# A minibinder for an Erysipelothrix receiver domain

The target is a response regulator receiver domain protein from Erysipelothrix.

Target sequence: MKLLLVEDDRAISRSLKYILEKEGYLVDAVFSVQEAERFLGLNHYNIHILDVRLPDGTGFDICTFIRQQSEAPILFLSVENEEDSIVEGLTRGGDDYIIKPFKSKELLVRLQKLLKKHEKHVFIDGDMSIDMQSGIVKFGHEMVNLSTIEYRLLLFFISHINEIVKREDLYELIWDSMEYVNDNALSASIKRLREKFNGELDIVTVRGQGYRYKHENTQR

Starting binder: MGTFVVIDPEGNLYVVEVTRDEFLEMAREKVEELRKNGNDEGYMFFFADDDEEVEFDIDELEEYLERQ

In silico complex, binder last:
């Protein structure tokens, strides 16, 4: 696995390269946006680690550059005070983030998850697409903003496609016992989810049992 | 101002922003702790600021510190 590491702090960069090489990665370490773009013009990488703040720009500039030519995973290194920047990075096509300071085990687990799920992360149904890793949802050419509950519902239906999902399972999985849930909250949330895709999601009520997301592409 | 990184034998990474003097103090304390406990194999140490970039195992760090 070939990895591009873009981190301007030399001690952090060298220490991360040491850890990643011990795990079997081939690591190219660069220290700026300009260097990253040069290396990306000459090489193909299986995964990218991008610091958000760099001396000559941002990791988001590099992310935009990568996405012109690759769907390979992108993990951002961020600092705690950059919540709006994290949302922007994920919107631009980033796949995950980790907040400094972090433990190496957390980094390695996130990288392994990104690599393992890379080819299985996009679900398409007609004009709807969802990148289940980044959380980006589109309908046609436009991004769709889902609430947390709407997004969790959609993911759960996709993982149980063509199966009857019981109301009880939806309550237990989506709303934990610590959250207040209105009696009509589930049906209202499903209605809002359907409306955001102009009723083109085939989520049907199964009388007395629950709901089913009907889709003919149930394989791979 | 610089950055001191310690990697333990399990690969856990500990990062602290420090001045060079703080790095030297923390490094001396860490070496002393590890030598005392006899659990000193497999550690790596990194420091960088505007003036230097250095990396060590524990024996190299101890030697470096003796010359400071």
């Amino acid at each position: 696995m070939k990895l591009l590491l873009v981190e301007d702090d030399r001690a952090i960069s060298r220490s991360l390269k040491y850890i990643l090489e011990k795990e079997g990665y081939l690591v190219d370490a660069v220290f700026s946006v300009q260097e990253a773009e040069r290396f990306l013009g000459l090489n193909h990488y299986n995964i990218h680690i991008l610091d958000v703040r760099l001396p000559d720009g941002t990791g988001f500039d590099i992310c935009t550059f990568i996405r012109q030519q690759s769907e390979a995973p992108i993990l951002f290194l961020s600092v705690e005070n950059e919540e709006d920047s994290i949302v922007e990075g994920l919107t631009r096509g980033g796949d995950d983030y980790i907040i400094k300071p972090f433990k190496s085990k957390e980094l390695l687990v996130r990288l392994q998850k990104l690599l393992k799920k890379h080819e299985k992360h996009v679900f398409i149904d007609g004009d709807m697409s969802i990148d289940m890793q980044s959380g980006i949802v589109k309908f046609g050419h436009e991004m769709v903003n889902l609430s947390t509950i709407e997004y969790r519902l959609l993911l759960f239906f996709i993982s149980h496609i063509n199966e009857i999902v019981k109301r009880e399972d939806l309550y237990e999985l989506i709303w934990d016992s610590m959250e207040y849930v209105n009696d009509n909250a589930l049906s209202a949330s499903i209605k809002r989810l359907r409306e955001k895709f102009n009723g083109e999601l085939d989520i049907v009520t199964v009388r007395g049992q629950g709901y089913r997301y009907k889709h003919e592409n149930t394989q791979r | 101002m610089g950055t001191f990184v310690v990697i333990d034998p399990e690969g856990n990474l500990y990062v602290v922003e420090v001045t060079r003097d703080e790095f030297l103090e923390m490094a001396r304390e860490k070496v002393e702790e590890l030598r005392k406990n006899g659990n000193d194999e497999g550690y790596m140490f990194f420091f960088a600021d505007d003036d230097e970039e250095v990396e060590f195992d524990i024996d190299e760090l101890e030697e470096y510190l003796e010359r400071q």

All structures and binding outcomes described here are computed, and none has been measured in a laboratory.

## Strands 2 and 3 against the target's helices

Step 1. The binder's L13, on strand 2, rests against the target's I19 and S104. What does L13M do?

Prediction: The variant ranks higher and becomes the parent, the design on which further mutations are made. M13 touches the target's L16 instead, perhaps because an unbranched, flexible chain reaches where leucine cannot. Elsewhere, the binder's G11 gains a backbone-to-backbone hydrogen bond with target S104, and binder N12 meets target K103. The binder's T3 and I7 lose touch with target I12 and Y18, respectively.

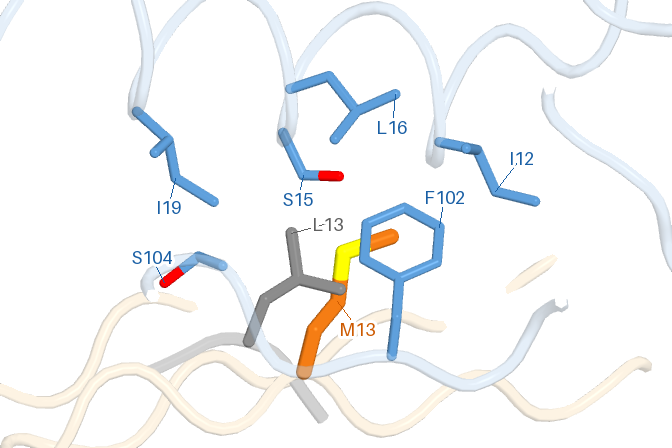
L13M near target L16, I19 and S104, with the old side chain in gray, the new one in orange and target residues in blue. Here and below, any dashes link polar atoms that lie close in one sampled model; only those that persist from model to model count as bonds in the text.

Step 2. On strand 3, the binder's F46 lies against target R14, S15 and Y18. What happens when F46Y adds a hydroxyl to the ring?

Prediction: The mutation is computed to be strongly unfavorable, and the parent stays. The model cannot place this variant reliably, so its contacts are unknown. The site may have neither room nor a hydrogen-bond partner for a polar tip.

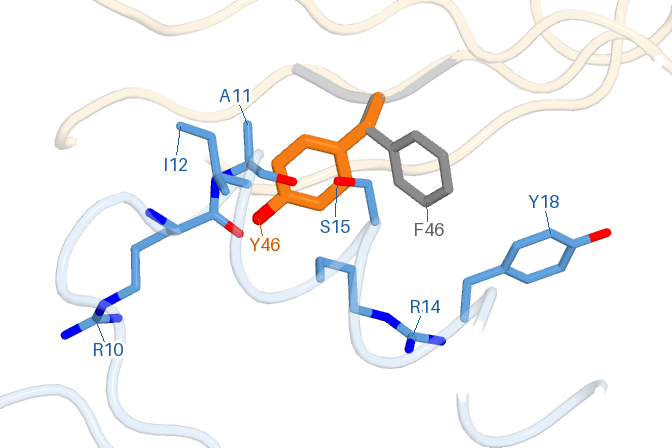
F46Y laid onto the parent's pose, near target R14, S15 and Y18.

Step 3. The binder's A48, farther along that strand, sets its methyl group against target R10 and A11. How does A48M fare?

Prediction: It ranks far lower and is dropped. No dependable binding geometry emerges. Methionine may be too long for a spot where the two proteins approach closely.

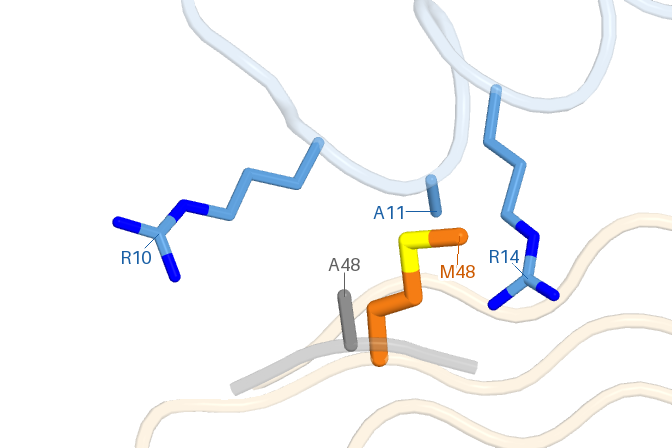
A48M beside target R10, A11 and R14.

Step 4. What about A48I, which gives that same contact with target R10 and A11 a shorter, branched chain?

Prediction: This variant is much less likely to bind, by the model, so alanine remains. Its placement is also uncertain. Both results suggest that the position has little room for hydrophobic bulk.

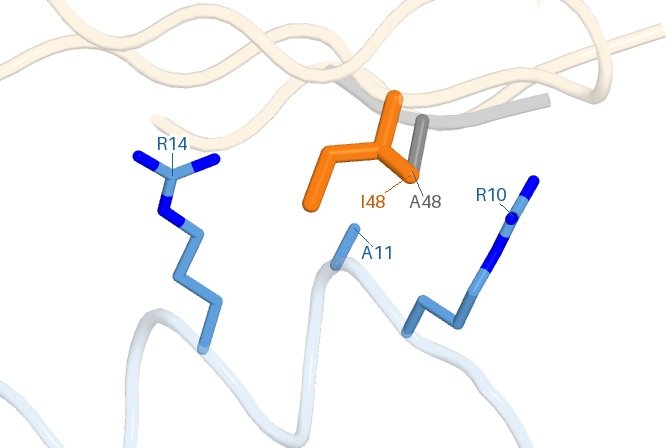
A48I beside target R10, A11 and R14.

Step 5. The binder's F47 only grazes target A11. What follows from F47M?

Prediction: The variant ranks lower, with no trustworthy pose, and is set aside. Neighboring side chains on a strand point in opposite directions, so F47 probably faces the binder's own core. Any effect on the interface may therefore be indirect.

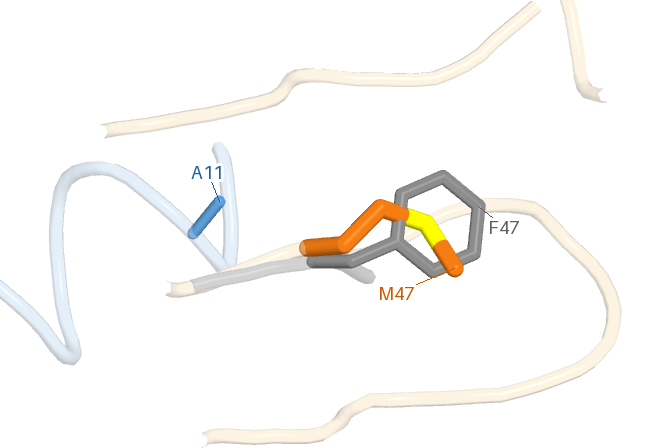
F47M with target A11.

Step 6. Back on strand 2, the binder's M13 touches target L16. How does M13F compare?

Prediction: The variant is expected to be a weaker binder, and M13 is kept. F13 contacts target L16, I19 and S104, so a loss of partners does not explain the result. A rigid ring may fit this surface less comfortably than a flexible chain.

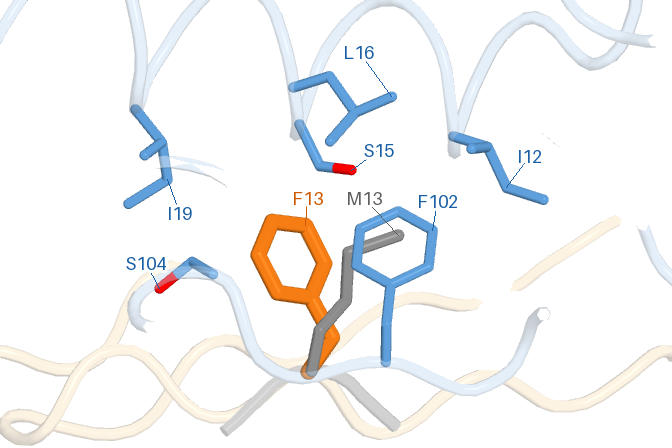
M13F among target L16, I19, F102 and S104.

## Across the sheet and away from the contact face

Step 7. The binder's V5, on strand 1, nestles against target A11, I12 and S15. Its E53, on strand 4, lies against target R10 and forms a salt bridge with it. What do V5W and E53W do together?

Prediction: The pair is predicted to destabilize the complex severely, and neither is kept. The model settles on no clear arrangement. Crowding at position 5 and loss of the charge pair at 53 are both plausible causes, but this step cannot separate them.

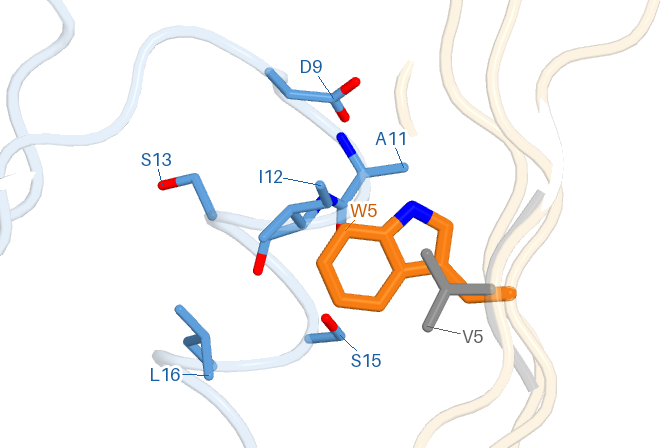
V5W laid onto the parent's pose, near target A11, I12 and S15.

Step 8. The binder's F56, on strand 4, makes no lasting contact with the target. What comes of trimming it with F56A?

Prediction: The mutation is computed to be favorable and joins L13M in the parent. A56 has no steady partner on the target either, and the binder's E55 stops packing against target R14. These contacts do not explain the gain, which might reflect an adjustment within the binder.

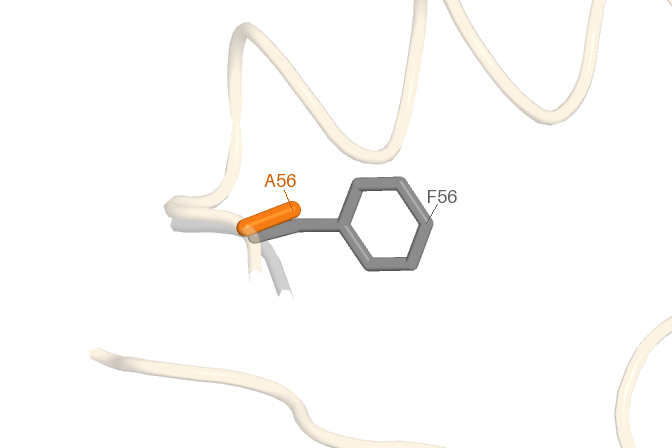
F56A, with no target residue close enough to draw.

Step 9. The binder's D21, in helix 1, also lacks a consistent target contact. What does D21E change?

Prediction: The ranking is essentially unchanged, and the parent keeps D21. E21 likewise stays off the interface, where the same charge on a slightly longer chain probably matters little.

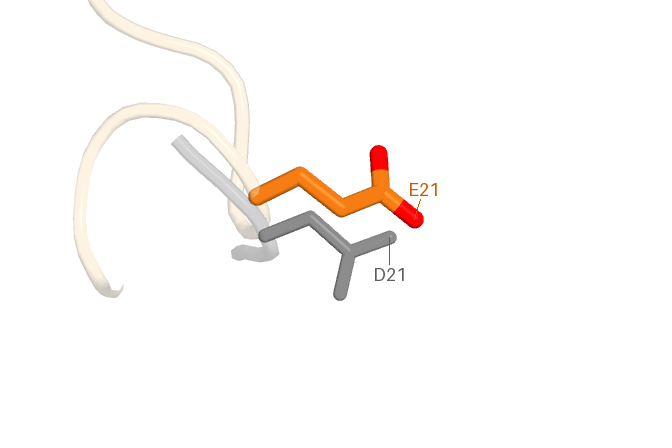
D21E, with no target residue near enough to show.

## Strand 3 opposite the target's A11 to Y18

Step 10. The binder's F46 now lies across target A11, R14, S15 and Y18. How does F46Q fare?

Prediction: A much weaker binder is expected, so F46 stays. No reliable pose is found. Glutamine is polar and flexible, and it probably cannot replace the broad, nonpolar face that the ring offers this helix.

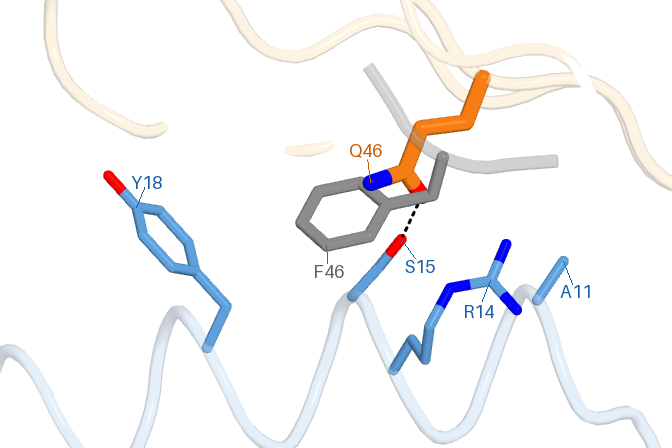
F46Q beside target A11, R14, S15 and Y18.

Step 11. The binder's F47 still just brushes target A11. What does F47M do now that the parent carries F56A?

Prediction: It ranks about level with the parent and is not adopted. M47 makes the same glancing contact. The parents here and in step 5 differ only by F56A, which suggests that the cost of F47M depends on the binder's internal packing.

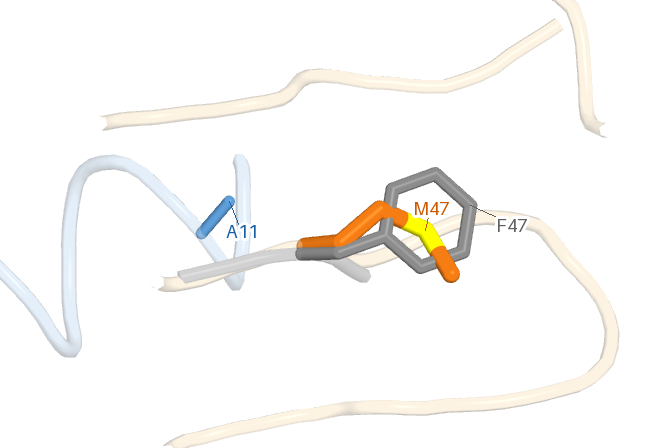
F47M next to target A11.

Step 12. The binder's F46 covers target A11, R14, S15 and Y18, while its D49 has no regular target partner. What is the effect of F46K with D49N?

Prediction: By the model, binding becomes far less likely, and both mutations are discarded. The new contacts cannot be read with confidence. Lysine removes the ring and could put a positive charge near target R14. That fits the other results at position 46, although D49N may also contribute.

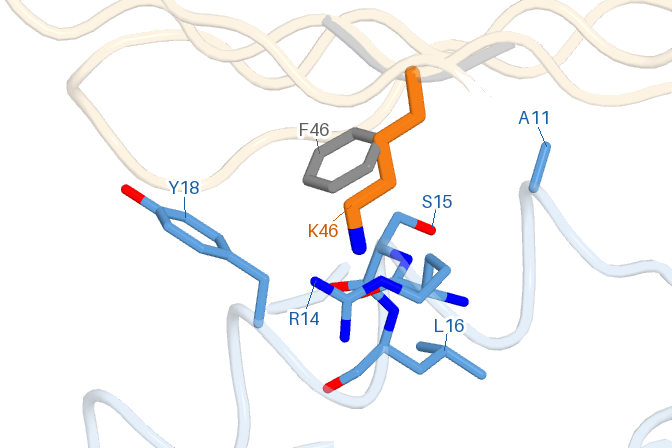
F46K laid onto the parent's pose, near target A11, R14, S15 and Y18.

## The rim and the hydrophobic patch

Step 13. The binder's G11 hydrogen-bonds through its backbone to target S104, and its A48 touches target R10 and A11. What do G11L and A48S do together?

Prediction: The variant ranks far higher and becomes the parent. L11 keeps the backbone bond and leans on target K22, whose long hydrocarbon stem suits a leucine. S48 retains alanine's contacts and adds hydrogen bonds to target D9 and the backbone of target A11. Serine seems small enough to fit where methionine and isoleucine may not.

The binder's E10 also gains a backbone hydrogen bond to target K105, while its V5 and V15 lose contact with target I12. Neither mutation is tested alone, so the gain belongs to the pair.

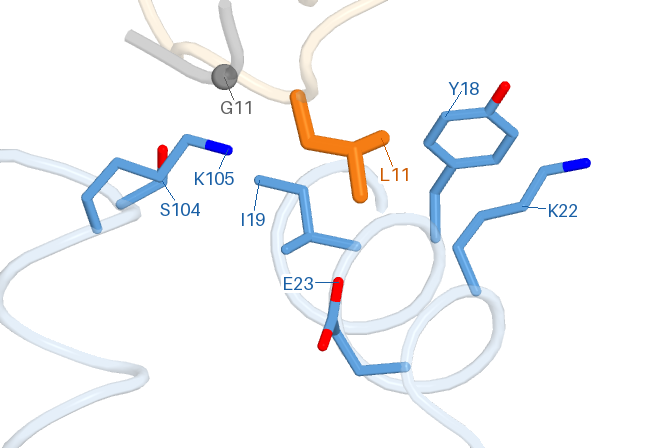
G11L near target K22, S104 and K105.

Step 14. In this parent, the binder's M13 reaches target L16, I19 and F102. What happens with M13V?

Prediction: The mutation is predicted to destabilize the complex greatly, and methionine stays. V13 only skims target I19 and S104, and the bond from binder E10 to target K105 disappears. Valine is probably too short to reach into this hydrophobic patch.

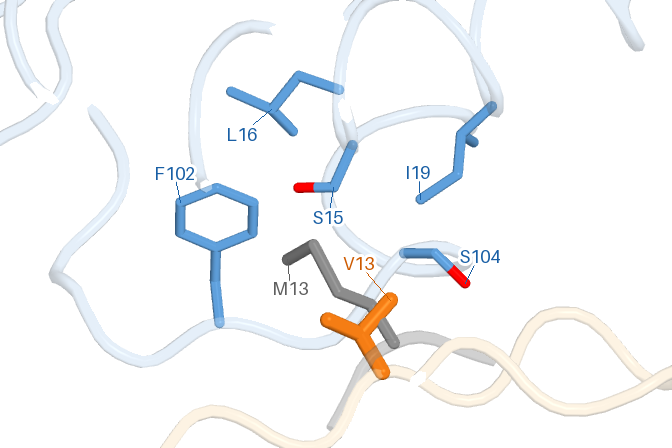
M13V among target L16, I19, F102 and S104.

Step 15. The binder's M44, on strand 3, rests on target Y18. How does M44I compare?

Prediction: It ranks lower, leaving the parent unchanged. I44 still touches target Y18, so the contacts alone give no explanation. A chain that branches near the backbone may adapt less well to the tyrosine ring.

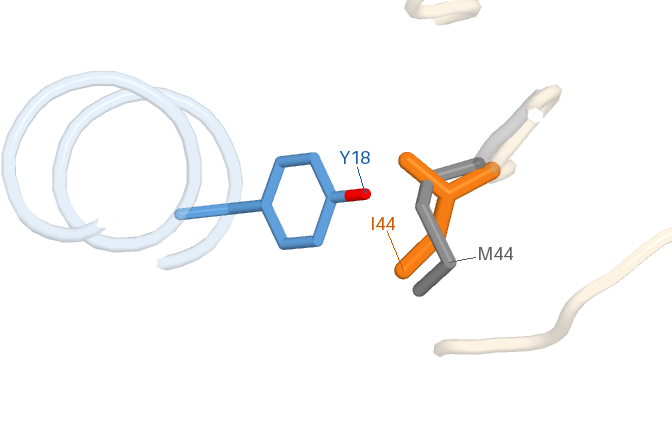
M44I beside target Y18.

## The whole interface

The best design comes from step 13 and carries G11L, L13M, A48S and F56A. It ranks far higher than the start, and its interface is predicted with confidence.

Final binder: MGTFVVIDPELNMYVVEVTRDEFLEMAREKVEELRKNGNDEGYMFFFSDDDEEVEADIDELEEYLERQ

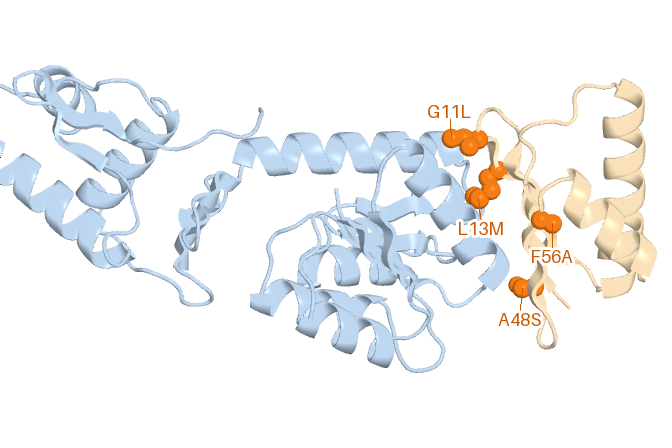
The final complex, with the target in pale blue, the binder in pale orange and side chains that differ from the start as orange spheres.

The predictions favor a largely nonpolar sheet laid against the target helix running from R10 to E23. On the binder, that means phenylalanine at 46, compact valine at 5, isoleucine at 7 and methionine at 44. At 13, flexible methionine is preferred to leucine, phenylalanine or valine, and it reaches target L16, I19 and F102.

Polar contacts frame this center. At one end, the binder's T3 and S48 hydrogen-bond to target D9, and its acidic E53 pairs with target R10 and R14. At the other, the backbones of binder E10 and L11 bond to target K105 and S104, and the leucine side chain meets target K22. L11 and S48 are supported as a pair, while T3 and I7 are never varied. Alanine at binder position 56 is favored for reasons the contacts leave open.

The predictions argue against polar or charged replacements for the binder's F46, bulky hydrophobic residues at 48, a short chain at 13, isoleucine at 44, and tryptophans placed together at 5 and 53.